Scientist: A serine at the very end of the target chain lies in the site our antibody Fv faces. The target is a DUF2188 domain-containing protein from Paraburkholderia, possibly just one domain of it.

Target: MTEEQKQTYALDPANKGWIVGWAVVRNSHWDLAGLFPAEEEVEAARSKLAGTYEVRHGSRKLGSNDFIGS

Starting heavy (HC) and light (LC) chains: VH: QVQLVQSGAEVKKPGSSVKVSCKSSGGSVKFDPISWVRQAPGQGLDWMGGIYLYYGTTAYAQKFQGRVTISADIFSNTAYMELNSLTSEDTAVYFCARARYFGNHLFMDVWGQGTTVTVSS VL: QSALTQPPAVSGTPGQRVTISCSGSDSNIDYNGVNWYQQFPGTAPKLLIYSTDKRPSVVPDRFSGSKSGTSASLAISGLQSEDEAEYYCAASGSGGLGYVFGGGTQLTVL

Backbone model:
């Protein structure tokens, strides 16, 4: 975990090595296109992408595209 | 920790409706998909449908299409499942579950205690 | 969602390793993976395994999952009498809310 990630994102208290954020994802061929600390930022990013992308709030495992979302 | 507490057992007559509630504590019915699953006596788990209120989406199993309505109320943090035109075949335990996604695939990590609905004349 | 097929029953003795299979169509298990749930009589199901082989921290490590081809397996090592329960595999689609359960497998510990 970088110092910048620690300063920008909350840590997931339930999953060591995971950070909490707002993700832009595509379901039909899984893609984690970005992670953002705030809902406003993620919606701005999603609106620039194809309509198959959507937003998920959740946790990302650092060093991978593993994501647990709601 | 997220907990789901369901409304109490119900005895219903054929042709009537039932509405089961599922109150979330420690979680959010706005952000957490809520699924509904029933289990008839001696039978397996039968997915009925779910709601993802953040996206304003609902889904229903084809078997229940037209008879089931799933909704949620942000203010009470409660999800609801209403099943209409009941028959004795609807006698079952009805569960709600909080779902999450790993990647793009759902799993149900928190379950309510179940609500027994008995349909008899 | 495609149907998921499980054996209706399996049995084992304490200390054994048992497996419960879950078979689906050629794409729903290979691509989507499966989840596994444990259910004791009169209680709600409990998540054991998600995404084929991921285990929540509260689940003992003697429970494990795997897949091969269009089939998935739940393995229980060091079988205990308390493992006697019904076990369900399940699968979701890619996104959305759709879900399907297998028919369930009754595990008896002899």
């Amino acid at each position: 975990m970088t110092e910048e990630q620690k300063q920008t994102y909350a840590l997931d208290p339930a999953n060591k090595g995971w950070i909490v954020g707002w993700a832009v994802v595509r379901n039909s061929h899984w893609d984690l296109a970005g992670l953002f600390p705030a809902e406003e930022e993620v919606e701005a990013a999603r609106s620039k992408l194809a309509g198959t992308y959507e937003v998920r709030h959740g946790s990302r495992k650092l060093g991978s595209n593993d994501f647990i979302g709601s | 920790q997220v907990q789901l507490v369901q409304s109490g057992a119900e005895v219903k007559k054929p042709g009537s409706s039932v509405k089961v509630s599922c109150k979330s504590s420690g979680g959010s019915v706005k952000f957490d998909p809520i699924s509904w699953v029933r289990q008839a006596p001696g039978q397996g788990l039968d997915w009925m449908g779910g709601i993802y209120l953040y996206y304003g989406t609902t889904a229903y199993a084809q078997k229940f299409q037209g008879r089931v309505t799933i909704s949620a109320d942000i203010f009470s943090n409660t999800a609801y499942m209403e099943l209409n035109s009941l028959t004795s075949e609807d006698t079952a335990v009805y569960f709600c579950a909080r779902a999450r996604y790993f990647g793009n695939h759902l799993f149900m990590d928190v379950w309510g205690q179940g609500t027994t609905v008995t349909v008899s004349s | 969602q495609s149907a998921l097929t499980q054996p209706p029953a399996v049995s084992g003795t304490p200390g054994q390793r048992v497996t419960i299979s879950c078979s689906g169509s050629d794409s729903n298990i290979d691509y989507n993976g499966v989840n596994w749930y444990q259910q004791f009589p009169g209680t709600a199901p409990k998540l054991l395994i998600y995404s084929t082989d991921k285990r929540p921290s509260v689940v003992p490590d003697r429970f494990s999952g795997s897949k091969s081809g269009t089939s998935a397996s739940l393995a229980i090592s060091g079988l205990q009498s308390e493992d006697e329960a019904e076990y369900y595999c399940a699968a979701s689609g890619s996104g959305g809310l759709g879900y399907v359960f297998g028919g369930g497998t009754q595990l008896t510990v002899l």

Colleague: That serine is target Ser70, with every chain numbered sequentially rather than by an antibody scheme. All structures and binding effects here are computed from a modelled interface, not measured.

Scientist: Does HC p.Tyr55Met + p.Arg100Tyr + p.Tyr101Leu bind more tightly than the starting design?

Colleague: No, less tightly, by prediction. In CDR-H2, HC Tyr55 lies against target Glu54 and Val55. In CDR-H3, HC Arg100 meets target Ile68, while HC Tyr101 covers target Arg56 and pairs backbones with Gly69. The variant has no reliable pose, so no single mutation can be blamed.

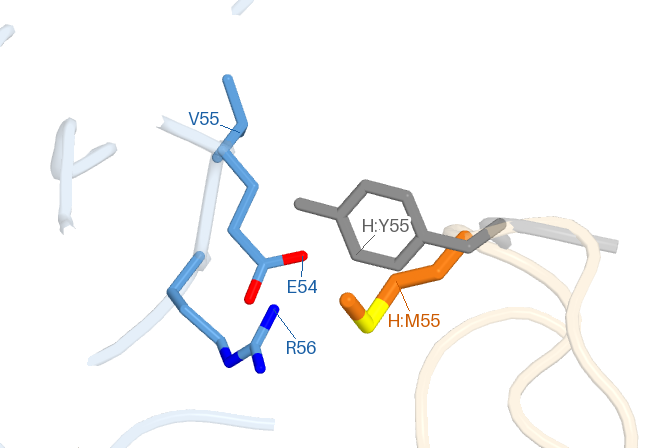
HC p.Tyr55Met laid onto the earlier pose near target Glu54, Val55 and Arg56, with the old side chain gray, the new orange and target residues blue. In every panel, a dashed line is a polar contact in that particular model; some don't hold up in repeat predictions, and the text doesn't count them.

Scientist: What should LC p.Lys54Arg do to engagement?

Colleague: Probably nothing. This CDR-L2 lysine has no stable contact. Arginine forms a salt bridge with target Asp66 but also approaches the positive target Lys61, so attraction and repulsion may cancel.

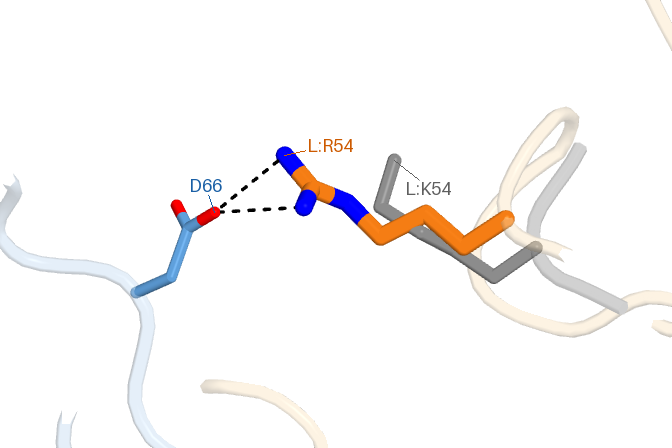
LC p.Lys54Arg beside target Asp66.

Scientist: Is the binder improved by HC p.Tyr55Asn?

Colleague: It appears not; predicted binding holds level. Asparagine only grazes target Glu54, Val55 and Arg56, giving up the ring's packing and its hydrogen bond to the Val55 backbone. Those contacts seem dispensable here.

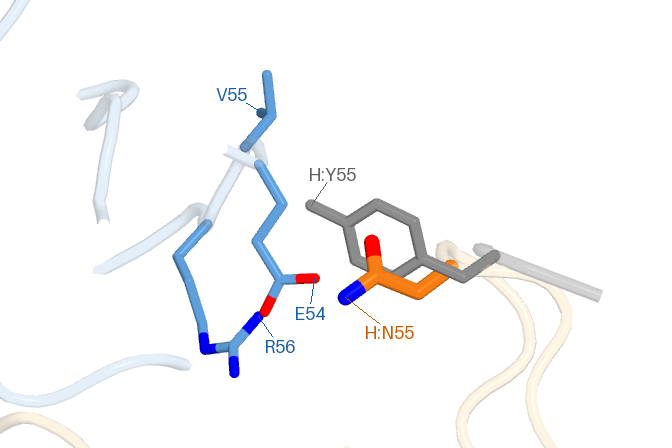
HC p.Tyr55Asn near target Glu54, Val55 and Arg56.

Scientist: Does HC p.Phe31Trp + p.Phe107Trp with LC p.Gly95Pro bind more tightly?

Colleague: No, the prediction is weaker binding. HC Phe31, in CDR-H1, rests on target Trp22, while HC Phe107 and LC Gly95 skim target Ile68 and Asn27, respectively. Larger rings or a stiffer CDR-L3 might not fit, but there is no dependable pose to check.

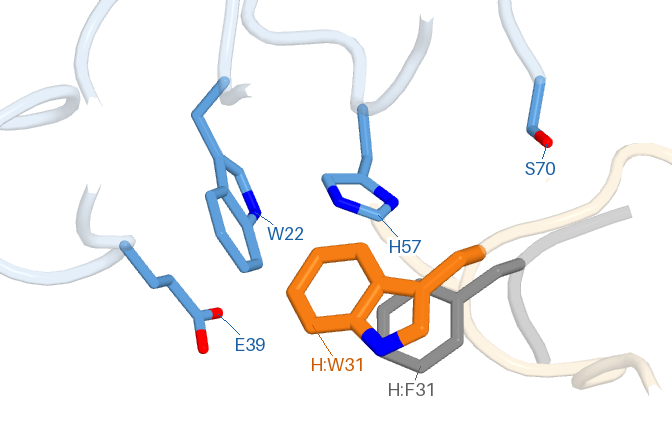
HC p.Phe31Trp with target Trp22, Glu39, His57 and Ser70.

Scientist: Predict the consequence of HC p.Phe31Leu + p.Pro33Ile + p.Arg100Val.

Colleague: Probably weaker engagement. The original residues lie against target Trp22, Ser70 and Ile68, respectively. Their aliphatic replacements yield no trustworthy pose, leaving the cause unresolved. The starting design remains the working design.

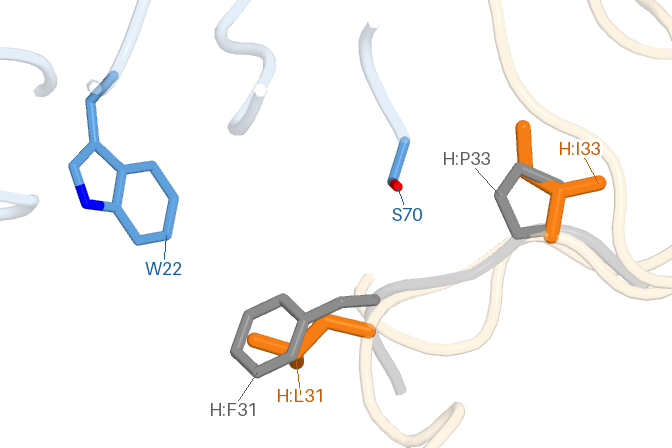
HC p.Phe31Leu + p.Pro33Ile laid onto the earlier pose near target Trp22 and Ser70.

Scientist: Does HC p.Tyr52Glu + p.Gly103Asn with LC p.Ser94Pro improve the binder?

Colleague: It appears so, with a large predicted gain, and this becomes the working design. HC position 52, in CDR-H2, trades contact with target Ser70 for a salt bridge to Arg56. HC Asn103, in CDR-H3, keeps glycine's backbone pairing with target Phe67, adds a side-chain hydrogen bond to that backbone, and leans on Trp30. LC position 94 loses a faint contact with target Asn27. This round cannot divide the credit.

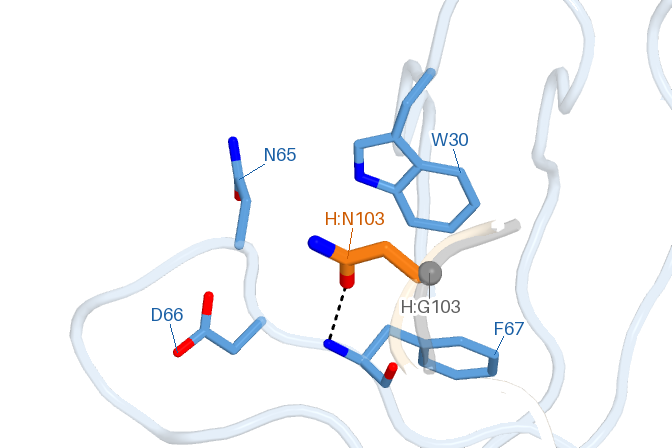
HC p.Gly103Asn with target Trp30, Asn65, Asp66 and Phe67.

Scientist: Does HC p.Asn103Ala bind more tightly than that working design?

Colleague: No, far less tightly in the model. Alanine retains the packing on target Trp30 and the backbone pairing with Phe67, but cannot make the side-chain hydrogen bond. That suggests the amide matters.

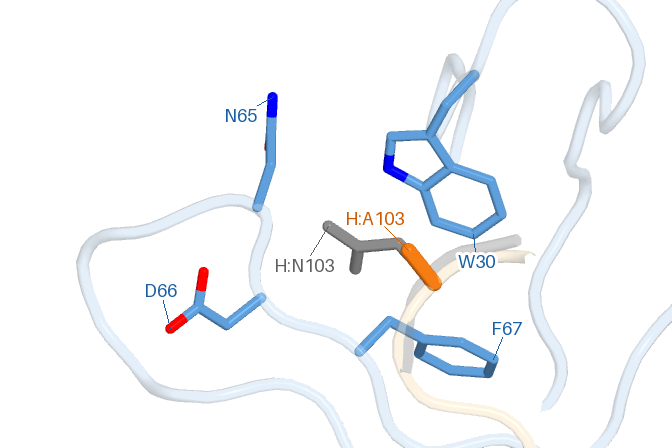
HC p.Asn103Ala with target Trp30, Asn65, Asp66 and Phe67.

Scientist: What do you expect from HC p.Asp32Asn + p.Glu52Arg + p.Asn103Gly?

Colleague: Probably weaker engagement. HC position 32 has no lasting contact either way. HC Arg52 bonds to the target's Ser70 backbone but puts positive charge beside Arg56. HC Gly103 makes a backbone hydrogen bond to target Arg56, yet loses the Trp30 packing and the side-chain bond to Phe67. Either the repulsion or the missing amide could contribute.

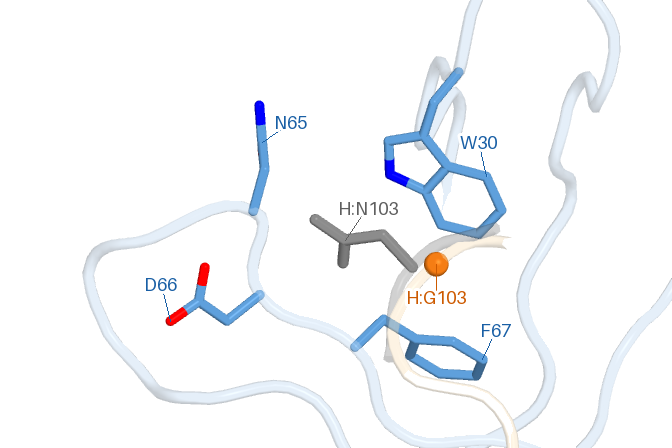
HC p.Asn103Gly with target Trp30, Asn65, Asp66 and Phe67.

Scientist: Is HC p.Asn103Ile an improvement?

Colleague: It appears not; predicted binding worsens sharply. Isoleucine still meets target Trp30 and pairs backbones with Phe67, and its backbone now bonds to Arg56. But the side-chain bond to Phe67 goes, as does HC Glu52's salt bridge. Hydrophobic bulk seems no substitute for the amide.

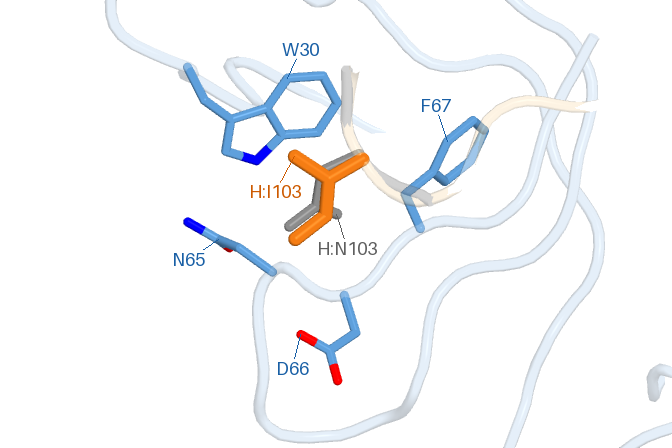
HC p.Asn103Ile with target Trp30, Asn65, Asp66 and Phe67.

Scientist: Does HC p.Phe31Tyr tighten binding?

Colleague: No, it is predicted to bind about as tightly. In this pose either ring merely brushes target Ser70, and the added hydroxyl finds no partner.

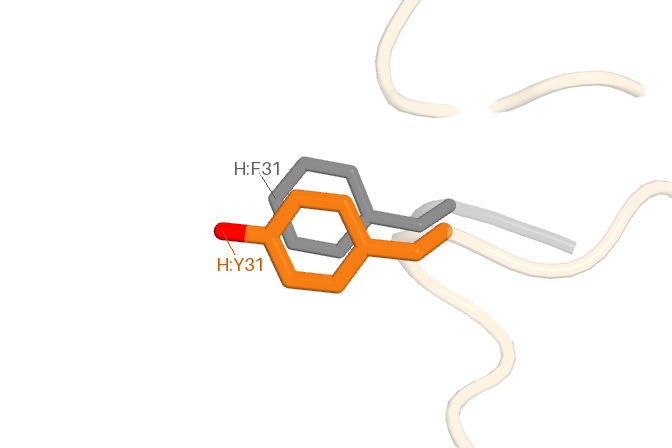
HC p.Phe31Tyr, with no target residue close enough to draw.

Scientist: Predict the effect of HC p.Asn104Met with LC p.Tyr31Asn + p.Gly95Asn.

Colleague: Probably weaker engagement. HC Asn104, in CDR-H3, sits against target Asn27 and Trp30 and hydrogen-bonds to the Asn27 backbone. Methionine extends the packing to target Val25 and Arg56 but loses that bond, and HC Tyr101 leaves Arg56. LC position 31 drops faint contacts with target Ser28 and His29, while LC Asn95 gains a backbone bond to target Asn27. The lost HC amide is a plausible cause, though not isolated.

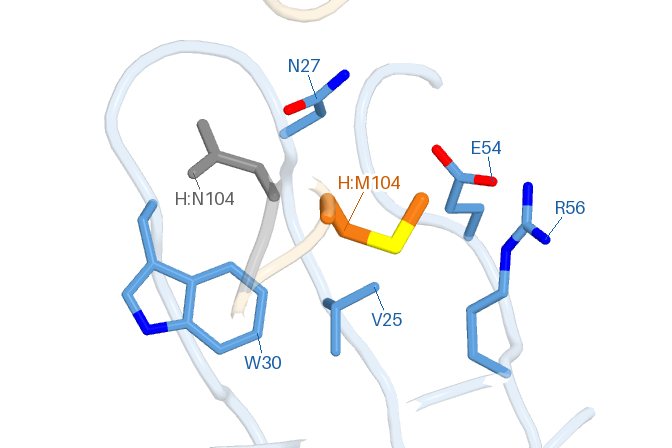
HC p.Asn104Met with target Val25, Asn27, Trp30, Glu54 and Arg56.

Scientist: Is the binder improved by LC p.Gly33Ala?

Colleague: It appears so; predicted binding strengthens, and the mutation joins the working design. Neither residue at this CDR-L1 position holds a target contact, so the effect may be indirect, perhaps through a less flexible loop. HC Tyr54 gains packing on target Val55, and HC Tyr55 shifts from target Arg56 and His57 toward Glu54 and Val55. HC Glu52's salt bridge disappears, so it seems inessential.

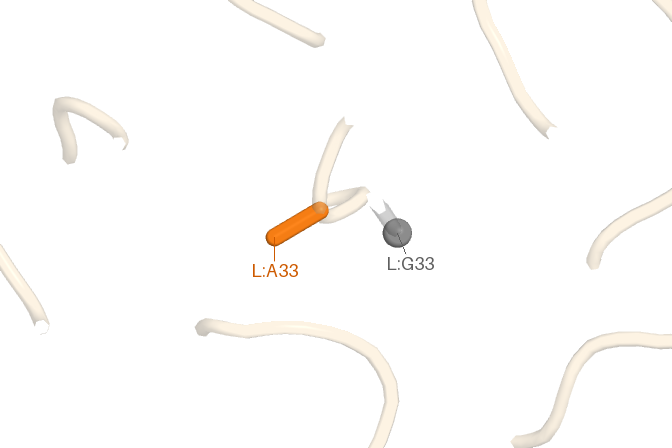
LC p.Gly33Ala, with no target residue close enough to draw.

Scientist: Does HC p.Asn104Phe bind more tightly?

Colleague: No, far less tightly, according to the prediction. The ring still contacts target Asn27 and Trp30 but cannot hydrogen-bond to the Asn27 backbone, and neighbouring HC Asn103 loses a backbone bond to target Arg56. As with methionine, packing apparently cannot replace the polar contact.

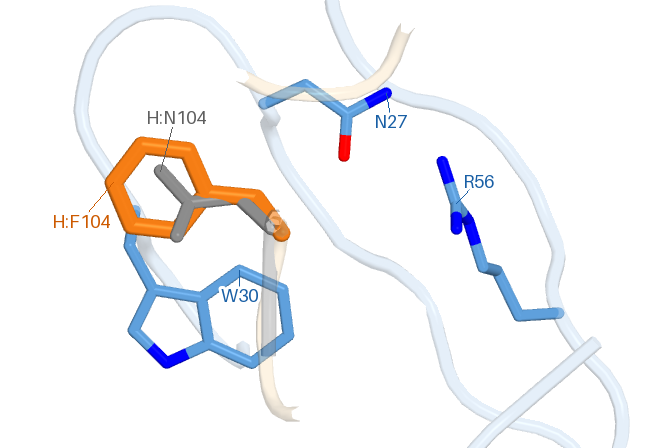
HC p.Asn104Phe with target Asn27, Trp30 and Arg56.

Scientist: What follows from HC p.Asp32Ser?

Colleague: Probably stronger engagement, so it enters the working design. In CDR-H1, the aspartate hardly reaches target Ser70, whereas serine hydrogen-bonds to its backbone. HC Phe107 also settles against target Ile68. A small neutral donor may suit the chain end, with its negative carboxylate, better than an acid does.

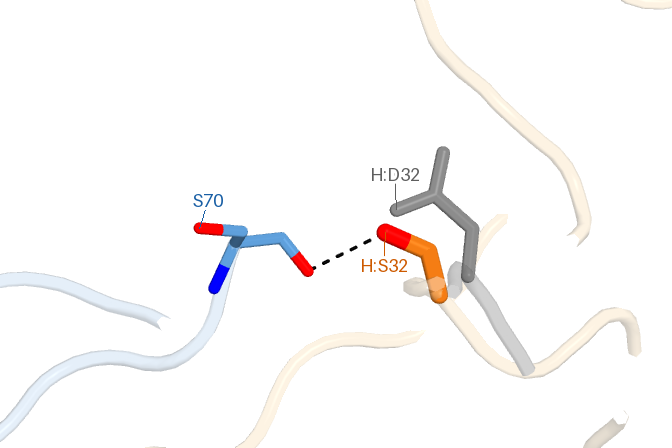
HC p.Asp32Ser beside target Ser70.

Scientist: Does HC p.Ser32Leu + p.Tyr54Phe + p.Arg98Ser improve the binder?

Colleague: It appears not; predicted binding falls steeply. HC Leu32 loses the bond to target Ser70. HC Phe54, in CDR-H2, stays against target Trp22 and Val55 but lacks the hydroxyl that bonded to the helix residues Glu39 and Glu43. HC position 98 loses a slight touch on target Ser70, and HC Phe107 leaves target Ile68. The missing hydrogen bonds probably matter, though their shares are unknown.

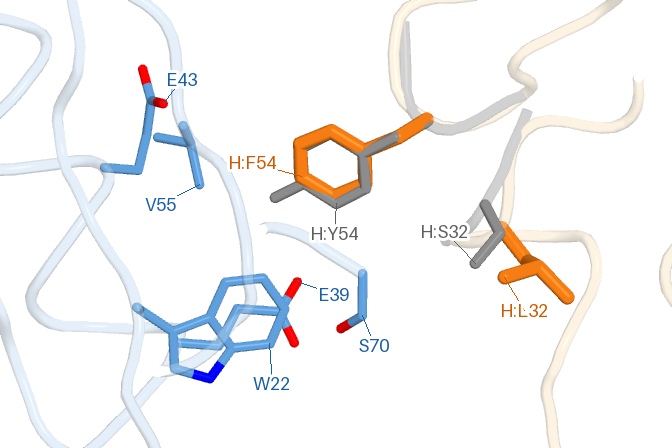
HC p.Tyr54Phe + p.Ser32Leu with target Trp22, Glu39, Glu43, Val55 and Ser70.

Scientist: Which design comes out best overall?

Colleague: The one carrying HC p.Asp32Ser + p.Tyr52Glu + p.Gly103Asn and LC p.Gly33Ala + p.Ser94Pro. It is predicted to bind far better than the start, with a confidently modelled interface.

Final sequences: VH: QVQLVQSGAEVKKPGSSVKVSCKSSGGSVKFSPISWVRQAPGQGLDWMGGIELYYGTTAYAQKFQGRVTISADIFSNTAYMELNSLTSEDTAVYFCARARYFNNHLFMDVWGQGTTVTVSS VL: QSALTQPPAVSGTPGQRVTISCSGSDSNIDYNAVNWYQQFPGTAPKLLIYSTDKRPSVVPDRFSGSKSGTSASLAISGLQSEDEAEYYCAASGPGGLGYVFGGGTQLTVL

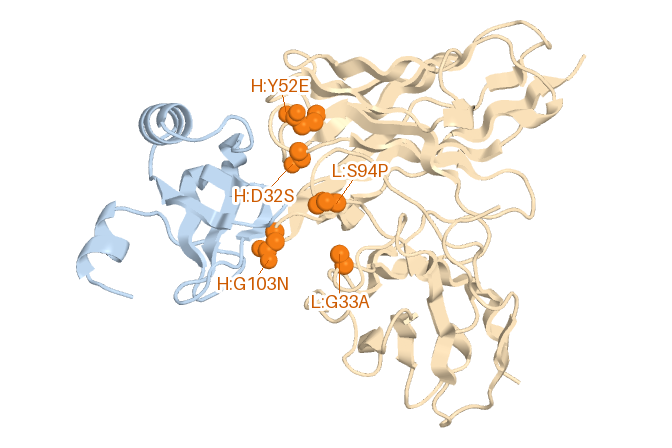
The final complex, with the target pale blue, the binder pale orange and side chains that differ from the start as orange spheres.

Scientist: So what does this target want from a binder?

Colleague: The predictions favor polar side chains that reach its exposed backbone. The clearest are HC Asn103, bonding to target Phe67, and HC Asn104, bonding to target Asn27, both against Trp30. HC Ser32 does similar work at target Ser70.

Around them, the model keeps HC Tyr101 pairing backbones with target Gly69, HC Arg100 and Phe107 against target Ile68, and HC Tyr54 offering its ring to target Trp22 and its hydroxyl to Glu39 and Glu43. That support is less well isolated. Alanine is favored over glycine at LC 33, while HC 31 tolerates tyrosine and HC 55, at least in the starting design, asparagine.

The predictions argue against hydrophobic replacements for either CDR-H3 asparagine and, more tentatively, against positive charge beside target Arg56 or changing several packing residues at once.